Nanobody mutations against a high-potential iron-sulfur protein

A tryptophan one residue from the C-terminus marks this site on the high-potential iron-sulfur protein of Undibacterium. The surrounding surface is mostly loops, with several nonpolar side chains, plus a helical stretch bearing a glutamate and a histidine.

Target sequence: MSLNRRTFVIRSVAGVAALTTCGFAIADDPQLLESDASAVEHGYKLDPSKVDKKKFPKYEAGQICGTCQLYEEKSKDMGGCALFPGKLVHVKAWCDAWG

Starting nanobody: EVQLVESGGGLVQPGGSLRLSCAASGRTDDIDIMAWFRQAPGQEREFVAGILVKRDVTLYADSVRGRFTNSRDNSKNTLYLQMNSLRAEDTAVYYCAALEKLDISGYLGPSNYDYWGQGTLVTVSS

Backbone model:
Amino acid sequence: MSLNRRTFVIRSVAGVAALTTCGFAIADDPQLLESDASAVEHGYKLDPSKVDKKKFPKYEAGQICGTCQLYEEKSKDMGGCALFPGKLVHVKAWCDAWG
Amino acid sequence: EVQLVESGGGLVQPGGSLRLSCAASGRTDDIDIMAWFRQAPGQEREFVAGILVKRDVTLYADSVRGRFTNSRDNSKNTLYLQMNSLRAEDTAVYYCAALEKLDISGYLGPSNYDYWGQGTLVTVSS
């Protein structure tokens, strides 16, 4: 089922539907990437054993997003994090705001 | 009840620096984040910088990262914002705000914050 809710604003058509589309952003929140600037700044790693302990000496084994007070589960493996609004983080990942 | 008092605003030339202070008093034990917002004329308030107080983690809006630095005086419950390399678009009233419980709604929205100061004006002009 395709839901094309975008109406071109004004003008002529280019295809069938449309889309309105515009090529477009999909509604679900994107996953936070380890390479994103905010992720790098906060030491976010999908595998916590890869955390740079010299830069983030507070890291301790066993700390993961899934046990963090800022985490809200959305699916089995992913959830939201108050530190990274609009992004999904992995339940077994880590960042420097864990607590 | 938490009271927040900002100070340090003023007039400065482009490229200059200012340091803002926010003194917090009252029942501050339950505050998760203290933050700076700013509001230019005709605009909505926008997040500038903040600190997760209990975790000692700093947060910055992209527009100020590298130019502004948050810090806190542990002994005085005071949040500072060092603003360097100021530009005309940094002109705004700057507000200190505090949020008791950070949740998935996040820290960027001004409506999420529980306490606000009165604001201090920063003008960047030749």

Nothing here is measured in a laboratory: every structure and every effect is a computed prediction. Numbering is sequential along each chain, not by an antibody scheme, and residues belong to the nanobody unless assigned to the target. Each mutant is compared with the baseline, the best design so far, and its mutations carry forward only if it becomes the new baseline.

The first mutant has valine in place of Leu52, asparagine in place of Arg55, arginine in place of Val57 and phenylalanine in place of Tyr107. In CDR2, Leu52 grazes target Ala97, Val57 rests on target Asp96 and Ala97, and Arg55 lies against target Leu70 and Ala97 while hydrogen-bonding to the latter's backbone. Arg55's own backbone bonds to target Lys58. In CDR3, Tyr107 covers target Leu83 and Pro85. The set is predicted to destabilize the complex greatly, leaving no reliable pose. Asparagine may be too short to stand in for arginine, though any of the four could contribute.

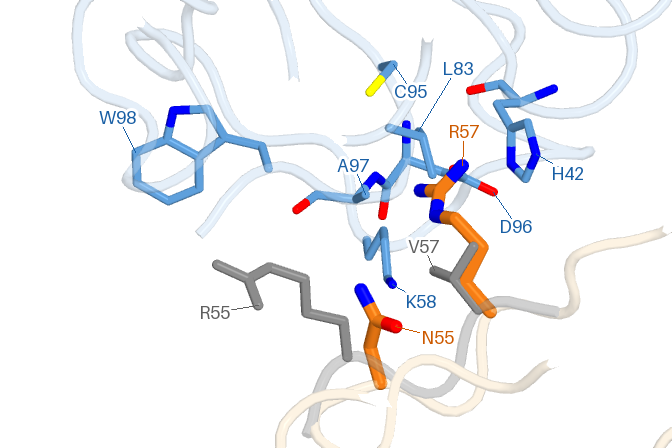
Arginine in place of Val57 and asparagine in place of Arg55, overlaid on the baseline pose near target Lys58, Asp96 and Ala97, with old side chains gray, new ones orange and target residues blue. Each close-up shows one of several predicted models, with close polar atoms joined by dashes; the text follows the consensus of the predictions, so the two can differ.

The second combines lysine in place of Arg55, phenylalanine in place of Leu59, aspartate in place of Leu102 and phenylalanine in place of Tyr107. Leu59 in CDR2 touches target Leu83, and Leu102 in CDR3 touches target Leu70 and Ala82. This is predicted to be very harmful, and the nanobody's placement becomes uncertain. Lysine keeps the charge but lacks arginine's flat, hydrogen-bonding guanidinium group, one possible cause.

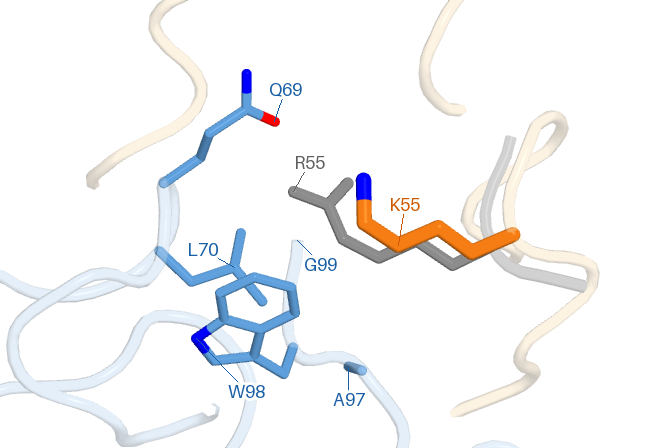
Lysine in place of Arg55, beside target Leu70 and Ala97.

Next come leucine in place of Val53, methionine in place of Arg55, glycine in place of Asp103 and serine in place of Ile104. Val53 in CDR2 has no consistent partner. In CDR3, Asp103 brushes target Ala82, and Ile104 meets target Glu72, Gly80 and Cys81. Strong destabilization is predicted, without a dependable pose. Methionine cannot donate arginine's side-chain hydrogen bonds, and glycine and serine may loosen CDR3.

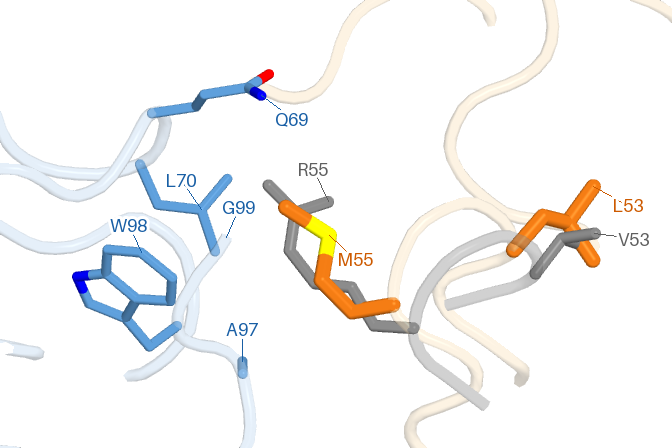
Methionine in place of Arg55 and leucine in place of Val53, with target Leu70, Ala97 and Trp98.

Glutamate in place of Leu102 and phenylalanine in place of Tyr107 alter side chains that between them cover target Leu70, Ala82, Leu83 and Pro85. The pair is predicted to be harmful, though less so than the preceding sets. No trustworthy pose shows whether the added charge, the missing hydroxyl or their combination is responsible.

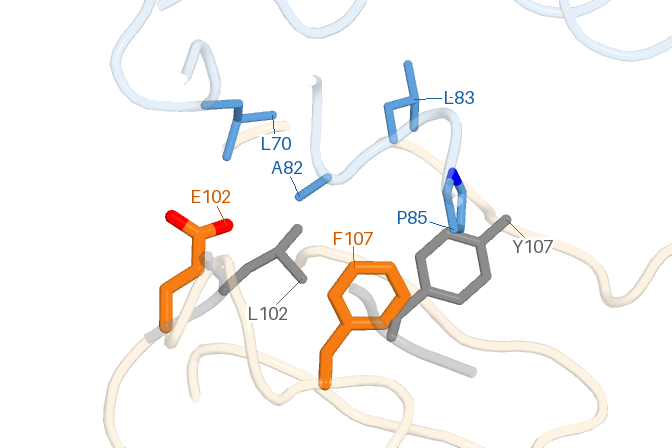
Glutamate in place of Leu102 and phenylalanine in place of Tyr107, near target Leu70, Ala82, Leu83 and Pro85.

The fifth mutant carries proline in place of Leu52, arginine in place of Thr58, valine in place of Leu102 and valine in place of Gly106. Thr58 in CDR2 just reaches target His42, and Gly106 in CDR3 skims target Ala82 and Pro85. The mutations are predicted to destabilize the complex severely, and no clear arrangement emerges. Adding proline and removing glycine both restrict the backbone, so either loop may be distorted.

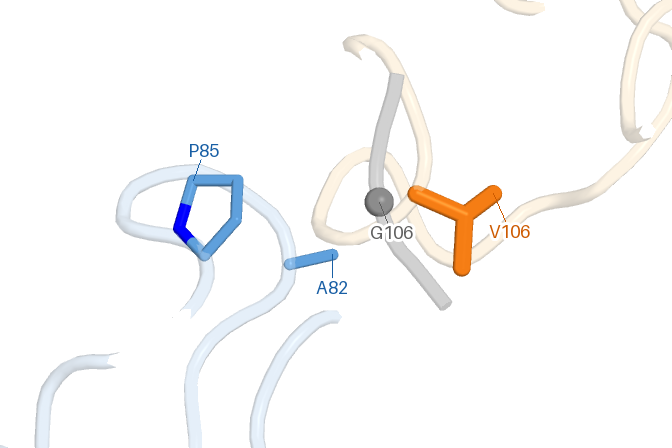
Valine in place of Gly106, overlaid on the baseline pose beside target Ala82 and Pro85.

Tryptophan in place of both Arg55 and Leu102 changes two neighbors of target Leu70. The predicted harm is large, and the contacts cannot be assigned. Two bulky rings may crowd this spot, and tryptophan is unlikely to reproduce arginine's hydrogen bonding.

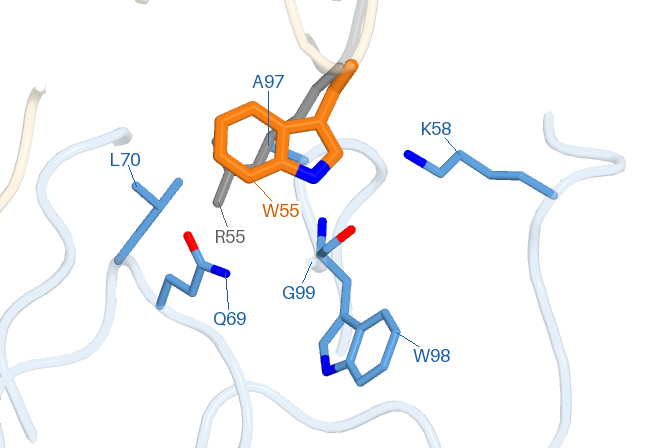
Tryptophan in place of Arg55, among target Lys58, Leu70, Ala97 and Trp98.

The seventh mutant has alanine in place of Asp32, leucine in place of Ile104, phenylalanine in place of Tyr107 and tyrosine in place of Leu108. Asp32 in CDR1 makes no lasting contact, Ile104 lies by target Glu72, and Tyr107 and Leu108 share target Pro85. Together the mutations are predicted to stabilize the complex, and all four enter the baseline.

Leu104 now meets target Leu70 and Glu72, and Phe107 sits on target Ala82 and Leu83, while Leu102 lets go of that alanine. Tyr108 covers target Leu83 and Pro85 and hydrogen-bonds to the backbone of that leucine. A ring with a polar tip plausibly suits a nonpolar patch with exposed backbone, but no single mutation can take the credit.

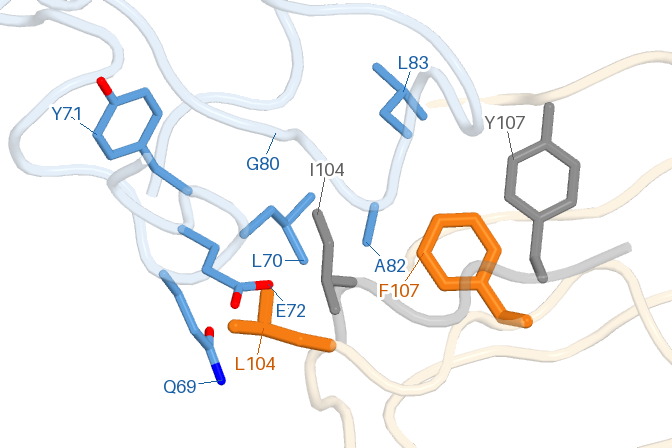
Leucine in place of Ile104 and phenylalanine in place of Tyr107, with target Leu70, Glu72, Ala82 and Leu83.

The eighth puts aspartate in place of Ala32, glycine in place of Ser105, tyrosine in place of Phe107 and leucine in place of Tyr108. Of the old residues, only the two aromatics hold steady contacts, around target Leu83. This mutant is predicted to be harmful. Tyr107 takes over the bond to the backbone of target Leu83, but Leu108 touches only target Pro85, and framework Arg65 loses its packing against target Glu41. Thinner coverage of the nonpolar patch may explain the decline.

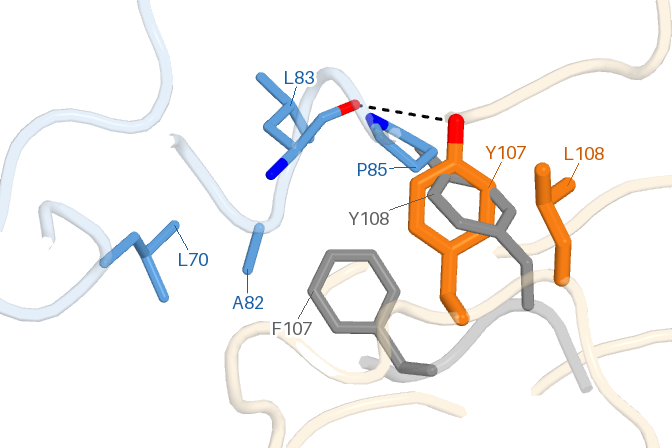
Tyrosine in place of Phe107 and leucine in place of Tyr108, by target Ala82, Leu83 and Pro85.

Valine in place of Thr58, isoleucine in place of Leu102, glycine in place of Asp103 and glutamine in place of Phe107 follow. The main contacts involved are Leu102 with target Leu70, and Phe107 with target Ala82 and Leu83. The complex is predicted to be greatly destabilized, with no settled pose. Polar, flexible glutamine is probably a poor substitute for a ring on this surface, although its effect is not isolated.

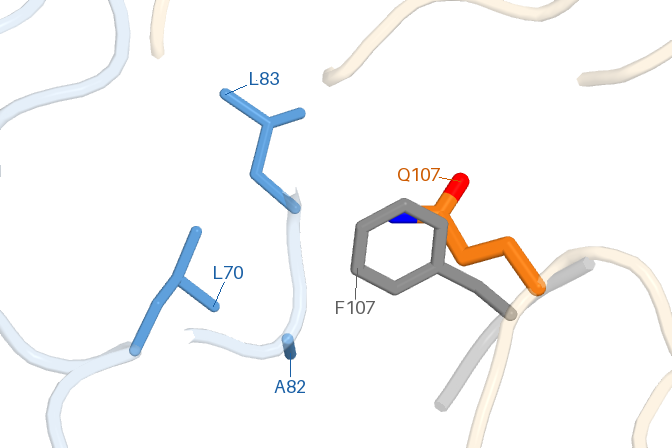
Glutamine in place of Phe107, overlaid on the baseline pose with target Leu70, Ala82 and Leu83.

The tenth mutant pairs arginine in place of Leu102 with isoleucine in place of Leu104. Both leucines touch target Leu70, and Leu104 also reaches target Glu72. The pair is predicted to be very harmful and yields no interpretable interface. A long cation may fit badly here, or isoleucine's branching near the backbone may no longer suit the revised loop.

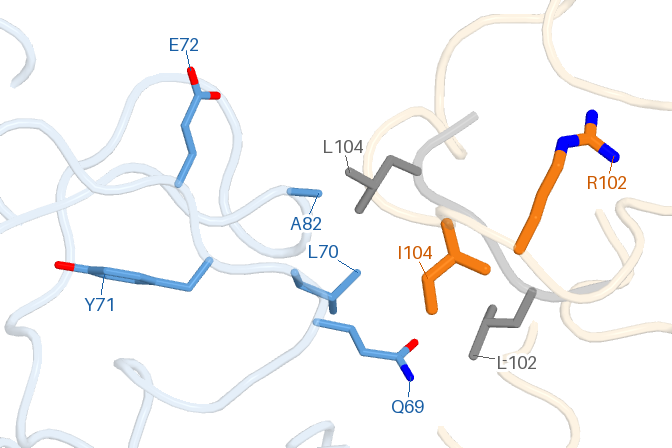
Arginine in place of Leu102 and isoleucine in place of Leu104, near target Leu70 and Glu72.

Another pair is serine in place of Arg55 and glutamate in place of Asp103. In this baseline, Arg55 bonds to the backbone of target Trp98 and leans on target Gly99, while Asp103 only grazes target Ala82. These mutations are predicted to destabilize the complex sharply. No reliable pose remains, but serine's inability to reach the target's C-terminal segment seems the likelier cause.

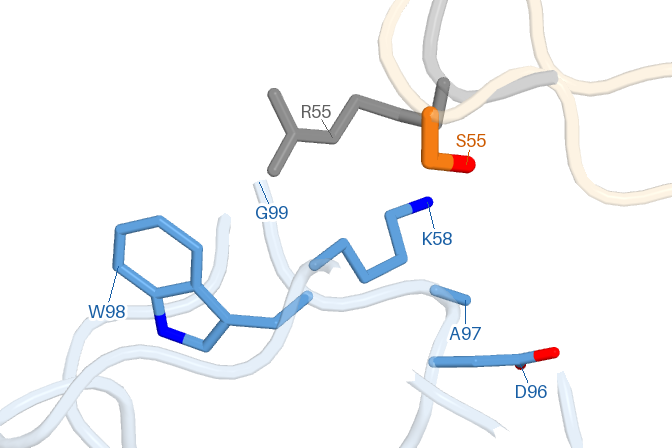
Serine in place of Arg55, with target Lys58, Trp98 and Gly99.

The twelfth mutant has tyrosine in place of Leu59, which touches target Leu83, and leucine in place of Glu100, a CDR3 residue without a regular partner. It is predicted to be helpful and becomes the baseline. Tyr59 stays on target Leu83, and Leu100 likewise makes no steady contact. Leu104 gains target Ala82, while Leu102 leaves target Leu70. The broader ring may cover its partner better, or Leu100 may reshape CDR3 indirectly.

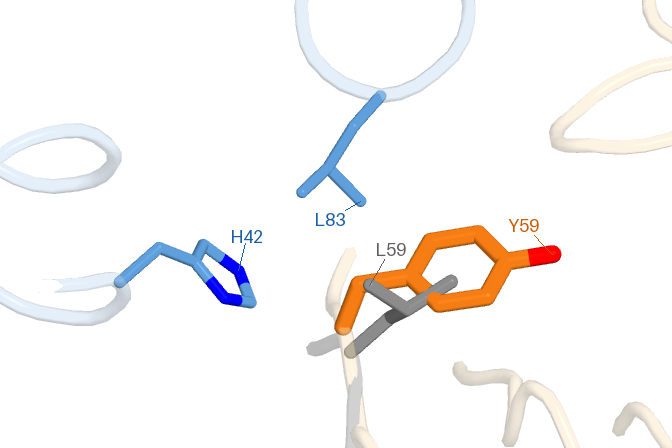
Tyrosine in place of Leu59, beside target His42 and Leu83.

Glycine in place of Leu52 comes next, with asparagine in place of Val57. Leu52 lightly touches target Leu70 and Ala97, and Val57 sits against target Asp96 and Ala97. Severe harm is predicted, and the nanobody has no definite position. Both mutations remove nonpolar surface that may support CDR2 against the target.

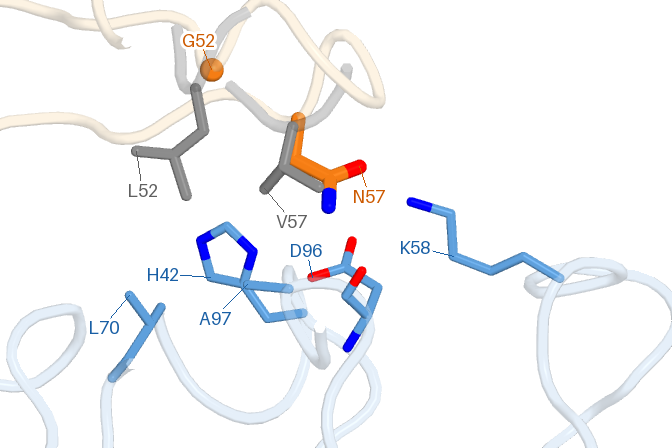
Glycine in place of Leu52 and asparagine in place of Val57, overlaid on the baseline pose near target Leu70, Asp96 and Ala97.

The fourteenth mutant brings alanine in place of Arg55, asparagine in place of both Tyr59 and Leu102, and glutamate in place of Tyr108. Here Arg55 engages target Lys58, Gln69, Ala97 and Gly99, Leu102 meets target Gln69, and both tyrosines lie on target Leu83. The set is predicted to be strongly destabilizing, with no credible pose. It probably weakens the hold on the C-terminal segment and the nonpolar patch at once.

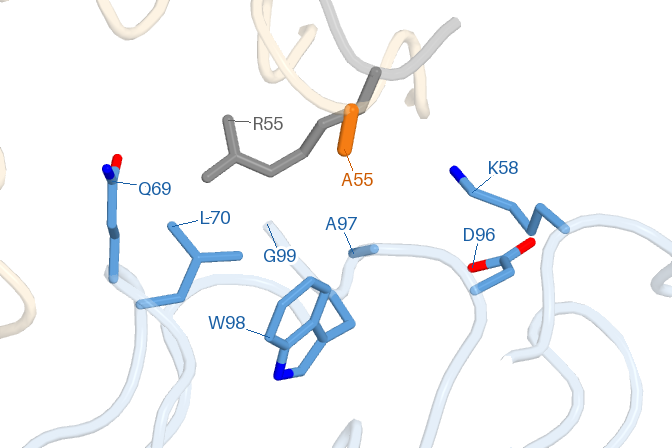
Alanine in place of Arg55, with target Gln69, Ala97 and Gly99.

Tyrosine in place of Phe107 and leucine in place of Tyr108 now appear on their own. Phe107 spans target Leu70, Ala82 and Leu83, while Tyr108 retains its packing and its bond to the target backbone. The pair is predicted to be very harmful. Although the new contacts are uncertain, this suggests that the Phe107 and Tyr108 combination matters in its own right, without revealing each residue's share.

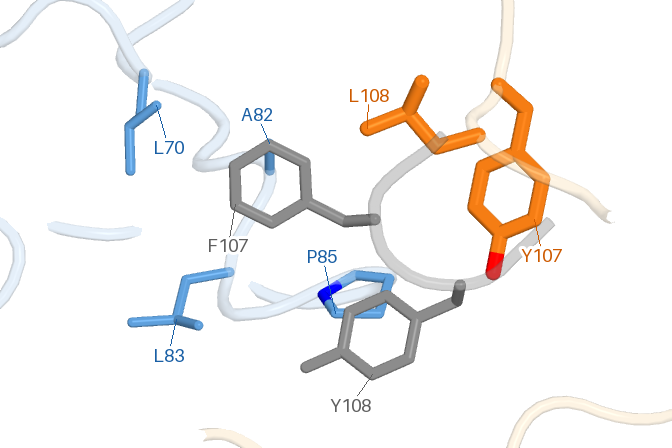
Tyrosine in place of Phe107 and leucine in place of Tyr108, overlaid on the baseline pose by target Leu70, Ala82, Leu83 and Pro85.

The sixteenth mutant has arginine in place of Asp56, a CDR2 residue with no persistent contact, and glutamate in place of Leu102, which rests on target Gln69. It is predicted to stabilize the complex, and both mutations join the baseline. Arg56 just reaches target Lys58, and Glu102 skims target Leu70, a residue that Arg55 gains as a partner and Leu104 loses. These contacts do not readily explain the gain. Glu102 also appears in the harmful fourth mutant, so either its setting matters or Arg56 outweighs its cost.

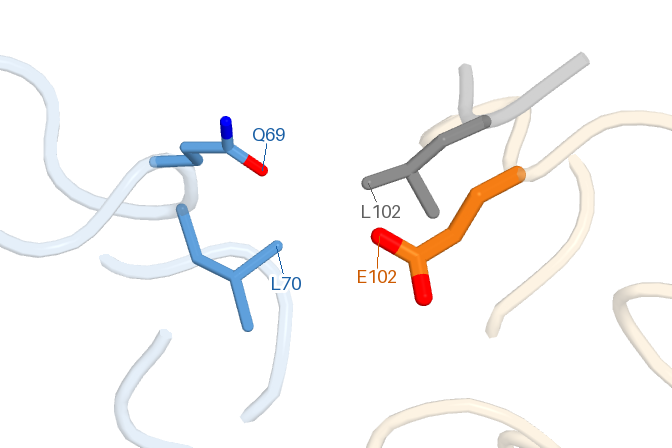
Glutamate in place of Leu102, beside target Gln69 and Leu70.

Lysine in place of Arg55 is then combined with arginine in place of Tyr59 and tyrosine in place of both Glu102 and Phe107. Arg55 now bonds to the backbone of target Ala97 and Gly99, Tyr59 covers target Leu83, and Phe107 lies on target Leu70 and Ala82. A large destabilization is predicted, leaving the pose unresolved. Lysine may fail to bridge the same backbone groups, and the other mutations bring charge or bulk to nonpolar surface.

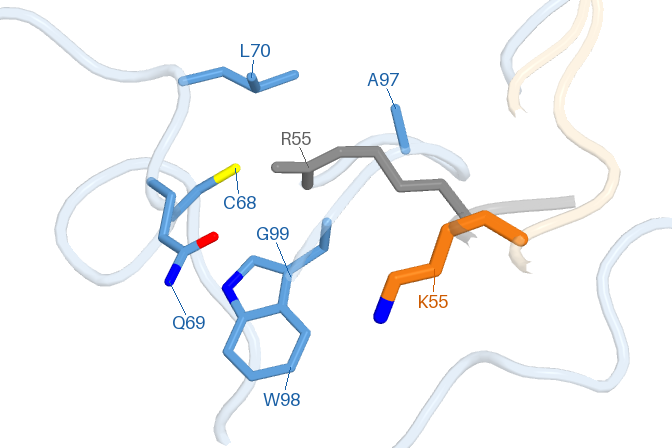
Lysine in place of Arg55, overlaid on the baseline pose with target Leu70, Ala97 and Gly99.

The eighteenth mutant uses leucine in place of Arg55, valine in place of Tyr59, tryptophan in place of Leu104 and leucine in place of Phe107. Leu104 touches target Ala82, and the others hold the contacts just described. This is predicted to be highly harmful, with no convincing placement. Nonpolar character alone seems insufficient when side-chain shapes change and arginine's hydrogen bonds disappear.

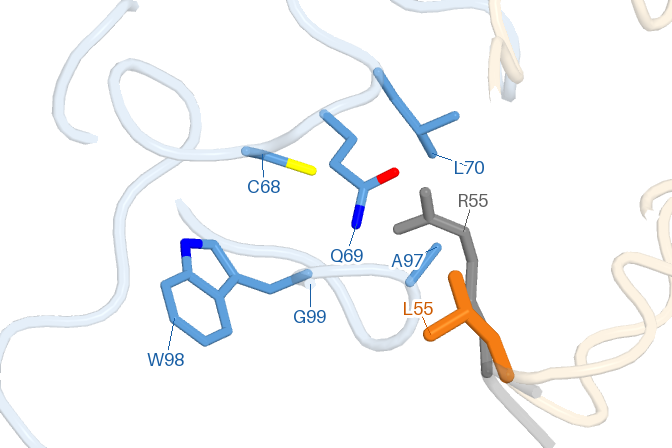
Leucine in place of Arg55, near target Leu70, Ala97 and Gly99.

The nineteenth has threonine in place of Arg55, glutamate in place of Arg56, arginine in place of Val57 and glutamine in place of Tyr59. This CDR2 stretch contacts target Lys58, Leu70, Leu83 and the C-terminal segment. The mutations are predicted to destabilize the complex greatly. No dependable pose survives, probably because most of the loop's contacts are disturbed together.

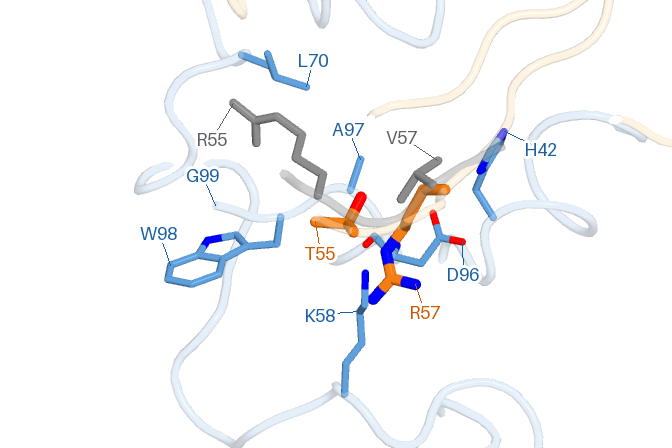
Threonine in place of Arg55 and arginine in place of Val57, overlaid on the baseline pose near target Asp96, Ala97 and Gly99.

The best design overall is the sixteenth mutant, which differs from the start by Ala32, Arg56, Tyr59, Leu100, Glu102, Leu104, Phe107 and Tyr108. Its interface is modelled with confidence, and its complex is predicted to be far more stable than the starting one.

Its sequence: EVQLVESGGGLVQPGGSLRLSCAASGRTDDIAIMAWFRQAPGQEREFVAGILVKRRVTYYADSVRGRFTNSRDNSKNTLYLQMNSLRAEDTAVYYCAALLKEDLSGFYGPSNYDYWGQGTLVTVSS

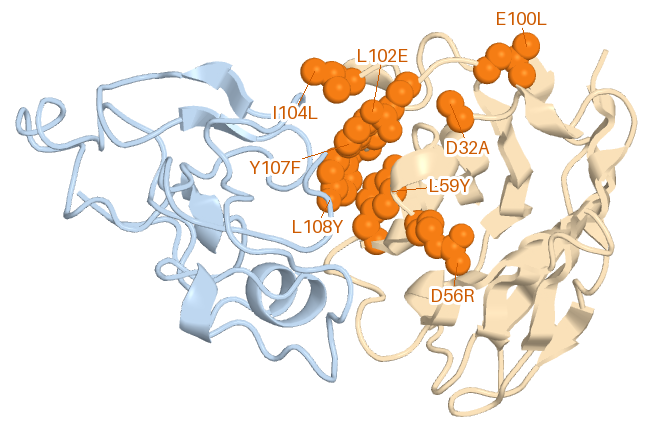
The whole final complex, with the target pale blue, the nanobody pale orange and the side chains that differ from the start as orange spheres.

The predictions favor a binder that holds two parts of this target. At the C-terminal segment, they favor arginine at 55, which can lie across target Leu70 and bond to the backbone of target Ala97 and Gly99, supported by nonpolar Val57 and Leu52. Every mutant that replaces one of these three fares much worse, even with lysine at 55, though none is changed alone. On the patch formed by target Leu70, Ala82, Leu83 and Pro85, they favor Leu104 and the aromatic side chains of Tyr59, Phe107 and Tyr108, the last adding a hydrogen bond to the target backbone. Framework Tyr60 and Arg65 meet the helix at target Glu41, the arginine through a salt bridge, but neither is tested by mutation.

Positions 32, 56, 100 and 102 make little or no direct contact in the best design, and their individual preferences remain uncertain. The predictions argue against giving up Arg55, putting polar side chains at 57, or trading the rings at 59, 107 and 108 for smaller or charged residues.